The starting design is an 85-residue helical minibinder against very short patch repair endonuclease from Pseudomonadota.

Target sequence: MPVPSSAVSRRMARTRGKDNPRERELRSALHRQGLRFRIHYAIPGTKRSIDIAFTKWRLAVFCDGCFWHGCPIHATTPKTNQEWWKDKIATNKARDLDTDSRLTSAGWQVLRIWEHVTVDDAIALIRSQLQQISAREPARAQRANER

Starting binder: PKEEVLELAEAVAEAETKEEMENLISQVLNLAEEISIAGKETGILDYLVQLMIYLDELLKNLDNPEKREETYEKAREVVREVEAA

Binder helices 2 and 3 lie against an aromatic patch formed by the target's F67, W68, W84 and W85. The binder covers it with L29, A32, L45, V49, M52 and I53, while its E33 and D46 hydrogen-bond to the target backbone. All structures and binding outcomes here come from computation, and none has been measured. Below, target residues are always identified as such, and all others belong to the binder.

## Variant 1

What happens with L24P in helix 2 and L45P in helix 3?

Result: The pair is predicted to be severely damaging. L45 normally rests against target F67 and T76, while L24 has no steady partner. With both prolines, the binder cannot be placed reliably, probably because proline disrupts helices.

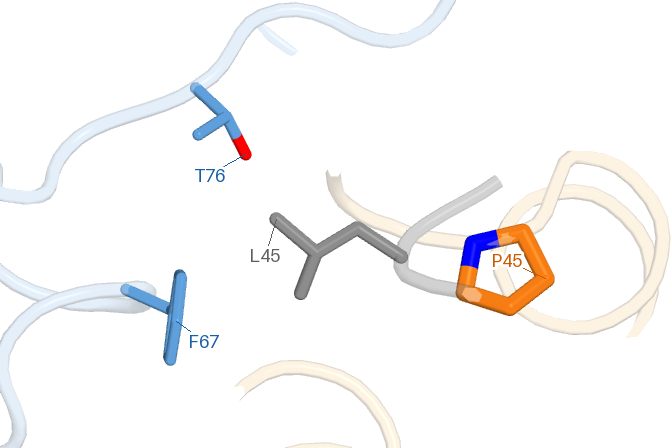
L45P is shown with the old side chain in gray, the new in orange, and target F67 and T76 in blue. Throughout, dashed lines are the polar contacts of just the one model drawn; the text goes by what most predictions agree on, which may be fewer bonds.

## Variant 2

How does E33N, in helix 2, fare alone?

Result: The modelled interaction gets stronger, and this becomes the current lead. Asparagine keeps the hydrogen bonds to the backbone of target C66 and F67. The likely benefit is the removal of a negative charge beside target E115.

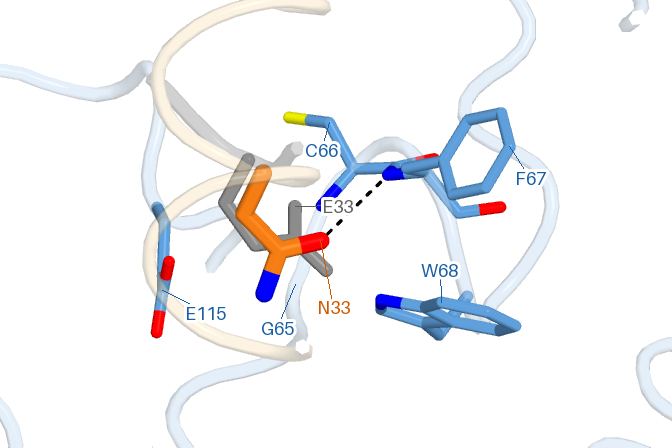
E33N is shown with target G65, C66, F67 and E115.

## Variant 3

What follows from A32D and L45F?

Result: Together they are predicted to be damaging. F45 reaches further, to target P78 and W85, but D32 gives up alanine's packing against target F67 and W68 and sits near target E115. Charge repulsion may contribute, as may N33 losing its bond to target F67.

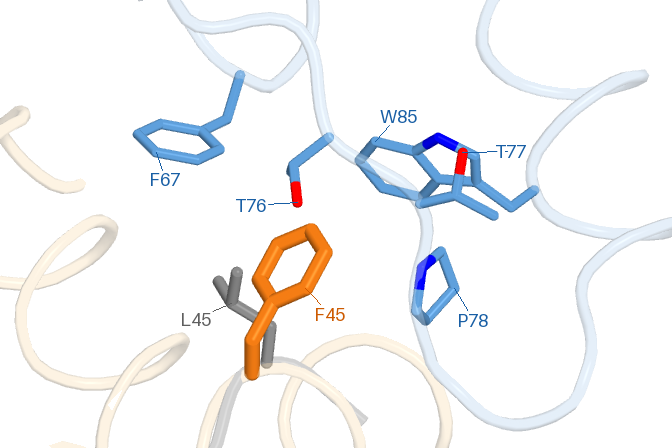
L45F appears beside target F67, T76, P78 and W85.

## Variant 4

What about E7K in helix 1 with Q27E in helix 2?

Result: The modelled interaction gets weaker. Both original residues hold target R11, E7 by a salt bridge and Q27 by hydrogen bonds. Neither replacement finds a lasting contact, which plausibly explains the decline.

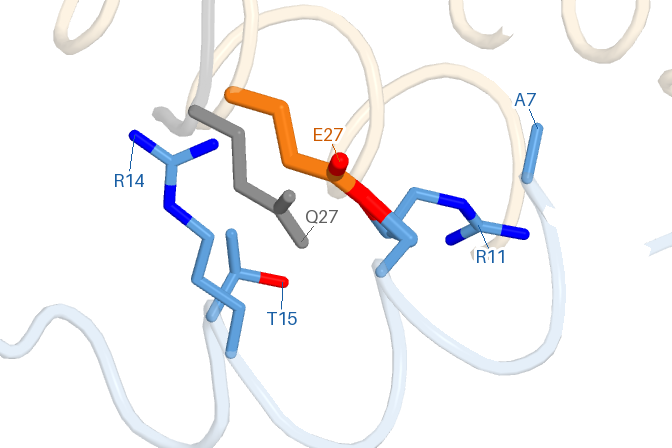
Q27E is drawn with target R11, R14 and T15.

## Variant 5

How does the binder respond to L24E and N33R?

Result: The modelled interaction gets much weaker, despite new salt bridges from E24 to target R11 and from R33 to target E115. The backbone bonds made by N33 disappear, and I37 loses target C66 and H116. Arginine may be too long for this site.

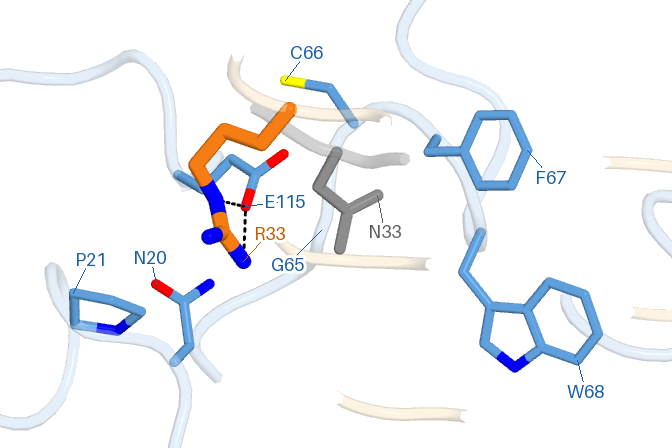
N33R is shown among target N20, C66, F67 and E115.

## Variant 6

What do E4D, in helix 1, and L45W do?

Result: The combination is predicted to be damaging. D4 keeps a salt bridge to target R11 and adds target R14, while W45 adds target A75. However, L29 and A32 lose contacts with target W68, suggesting that the bulky ring unsettles nearby packing.

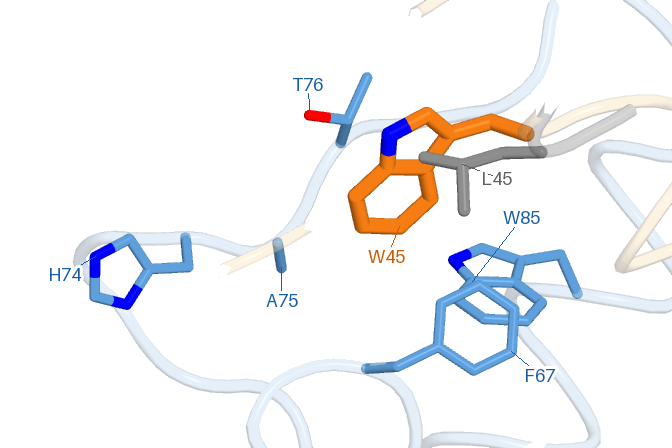
L45W appears with target F67, A75 and T76.

## Variant 7

Where do E7L and, in helix 3, D56E take the design?

Result: They are predicted to be advantageous, and both join the current lead. The binder shifts as L7 trades a salt bridge with target R11 for packing against target P4, V8 and M12. Where D56 only grazes target K88, the longer E56 forms a salt bridge. Either edit could be responsible.

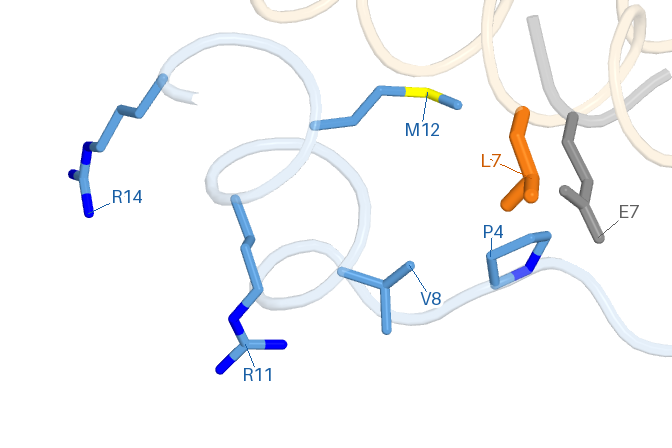
E7L is drawn with target P4, V8, R11 and M12.

## Variant 8

What comes of Q27I and L29E, both in helix 2?

Result: The modelled interaction gets stronger, and both are carried forward. I27 replaces a hydrogen bond to the backbone of target M12 with packing against target M12, R16 and G17. E29 keeps leucine's contacts with target W68. New salt bridges from E4 and E34 to target R16 may also help.

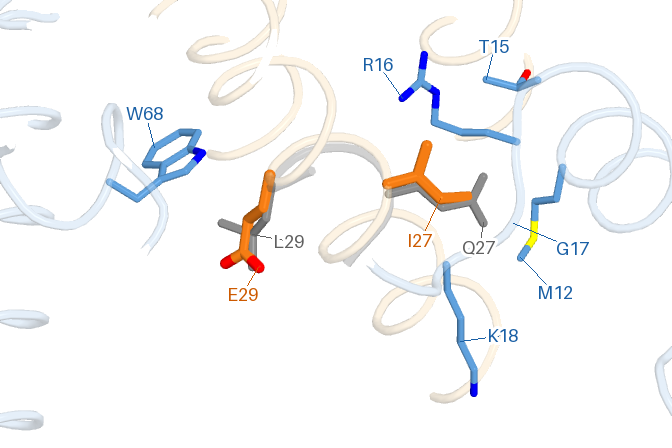
Q27I and L29E are shown with target M12, R16, G17 and W68.

## Variant 9

How do E29V and L31F compare with the current lead?

Result: They are predicted to be tolerated, with no clear gain, and are not kept. V29 preserves the contacts with target W68. F31 lies against target R16, which leucine only brushes, without evident benefit.

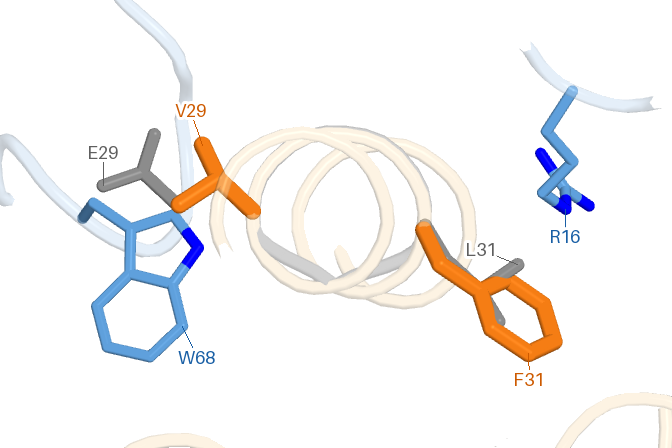
E29V and L31F appear with target R16 and W68.

## Variant 10

What if L7E is paired with A32G?

Result: The modelled interaction is about unchanged, and the current lead stays. L7 skims target R11, whereas E7 meets target M12. G32 loses most packing against target F67 and W68, and the salt bridges to target R16 vanish. The contacts do not explain why this costs so little.

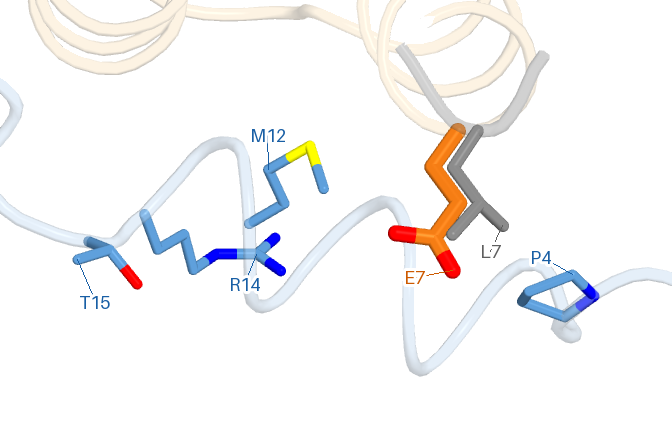
L7E is drawn near target P4, M12 and R14.

## Variant 11

What does L7E do by itself?

Result: It is predicted to be tolerated, leaving the current lead in place. E7 regains its salt bridge with target R11 and touches target M12. Since either residue serves here, D56E seems the likelier source of the gain in variant 7.

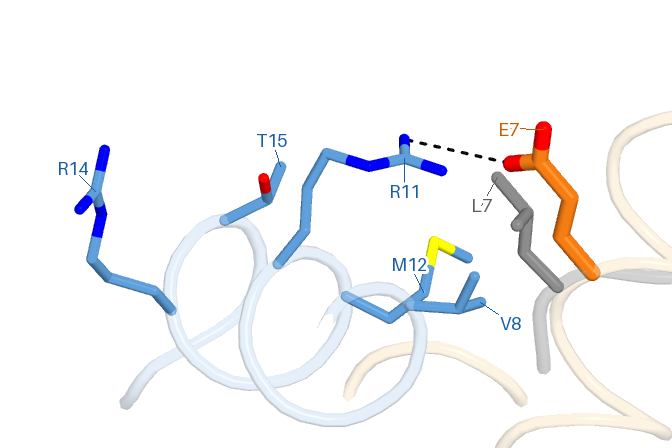
L7E is shown with target V8, R11 and M12.

## Variant 12

What is the effect of A32L with E56R?

Result: The pair is predicted to be severely damaging. L32 still contacts target F67 and W68, though it may crowd them. R56 leans on target W84 but turns the salt bridge with target K88 into a meeting of positive charges, a likely penalty.

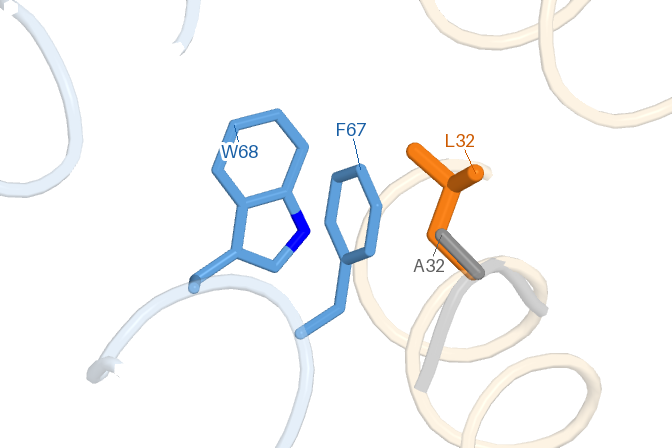
A32L appears beside target F67 and W68.

## Variant 13

How do I27Q and A32G fare together?

Result: The modelled interaction holds about level, and neither is adopted. Glycine again loosens contact with the aromatic patch, while Q27 hydrogen-bonds to target A13 and R16. These polar contacts may substitute for isoleucine's packing.

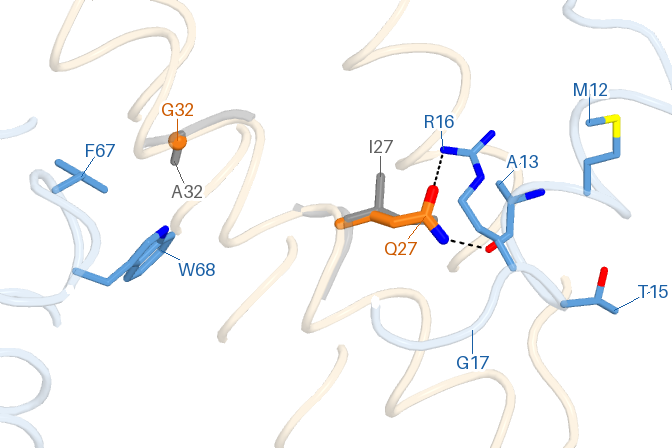
I27Q and A32G are drawn with target A13, R16, F67 and W68.

## Variant 14

What happens when E34F, in helix 2, accompanies L45F?

Result: The modelled interaction gets weaker. F34 has no stable partner, and both E34's and E4's salt bridges to target R16 are lost. F45 keeps leucine's partners. Because variants 10 and 13 lose those bridges without clear cost, bulk at position 45 is a reasonable suspect.

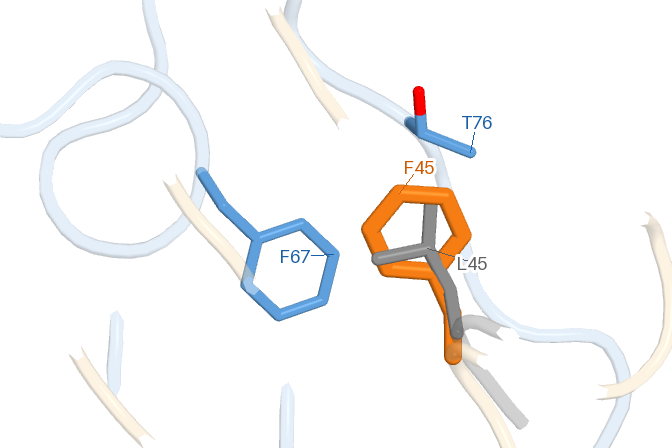
L45F is shown against target F67 and T76.

## Variant 15

What about E29L with I53L in helix 3?

Result: This is predicted to be damaging. L29 retains the contacts with target W68, while L53 keeps target W84 but loses target N81. Isoleucine's shape may matter, although reversing the earlier L29E could also contribute.

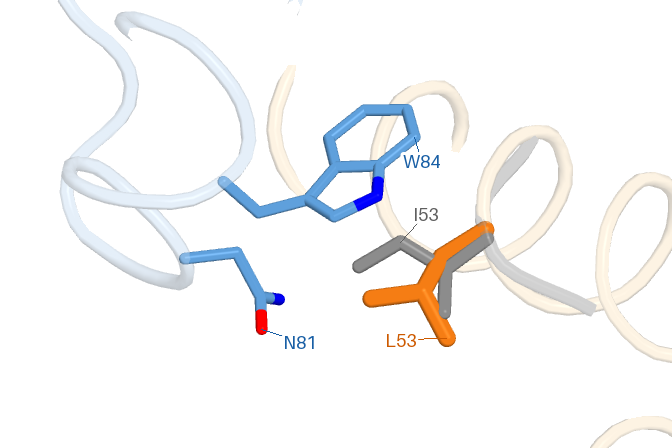
I53L appears with target N81 and W84.

## Variant 16

Does E29Y alone change anything?

Result: It is predicted to be tolerated, and the current lead stands. Tyrosine adds hydrogen bonds to target G65 and H69 for no clear gain. The bond to target W68 uses the binder's backbone, which may explain why several side chains fit.

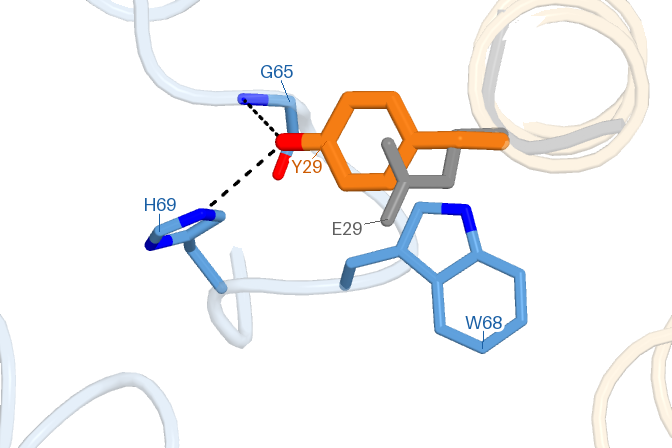
E29Y is drawn with target G65, W68 and H69.

## Variant 17

What follows from D46L and I53V in helix 3?

Result: The modelled interaction gets weaker. V53 keeps contact with target N81 and W84, but leucine cannot reproduce D46's hydrogen bonds to the backbone of target K79 and T80. That loss is the likelier cause, though neither edit is tested alone.

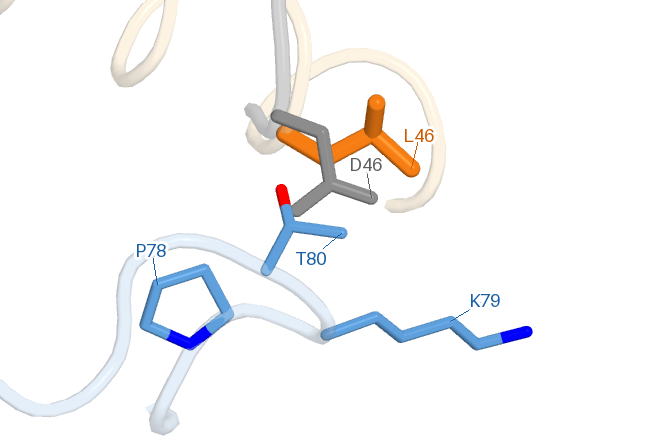
D46L is shown beside target P78, K79 and T80.

## What the predictions favor

The best design is variant 8, which carries E7L, Q27I, L29E, E33N and D56E. Its interface is confidently predicted, and its modelled interaction is much stronger than that of the start.

Final binder: PKEEVLLLAEAVAEAETKEEMENLISIVENLANEISIAGKETGILDYLVQLMIYLEELLKNLDNPEKREETYEKAREVVREVEAA

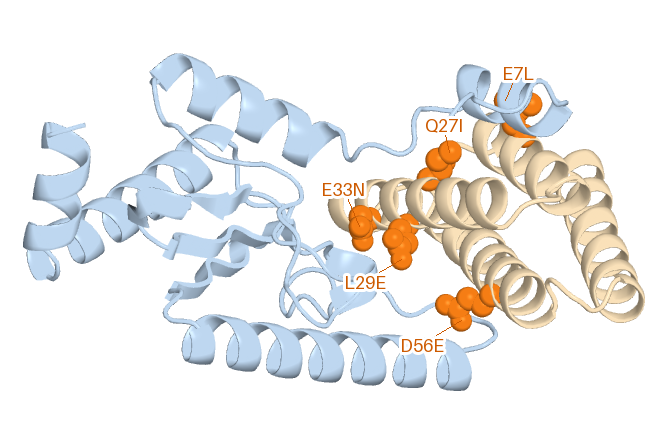
The whole complex shows the target in pale blue and the binder in pale orange, with side chains that differ from the start as orange spheres.

The predictions favor a compact hydrophobic face, built from binder A32, L45, V49, M52 and I53, over the target's aromatic patch. Around it they favor short polar side chains that bond to target backbone, namely neutral N33 near target E115 and D46 at target K79 and T80. They also favor an acid at position 56 long enough to reach target K88. Binder positions 7, 27 and 29 allow more variety.

The predictions disfavor helix prolines, aromatic rings at 45, acids at 32 or 33, arginine at 33 or 56, and leucine at 46. Most of these warnings come from paired edits, so the blame on any single residue remains an inference.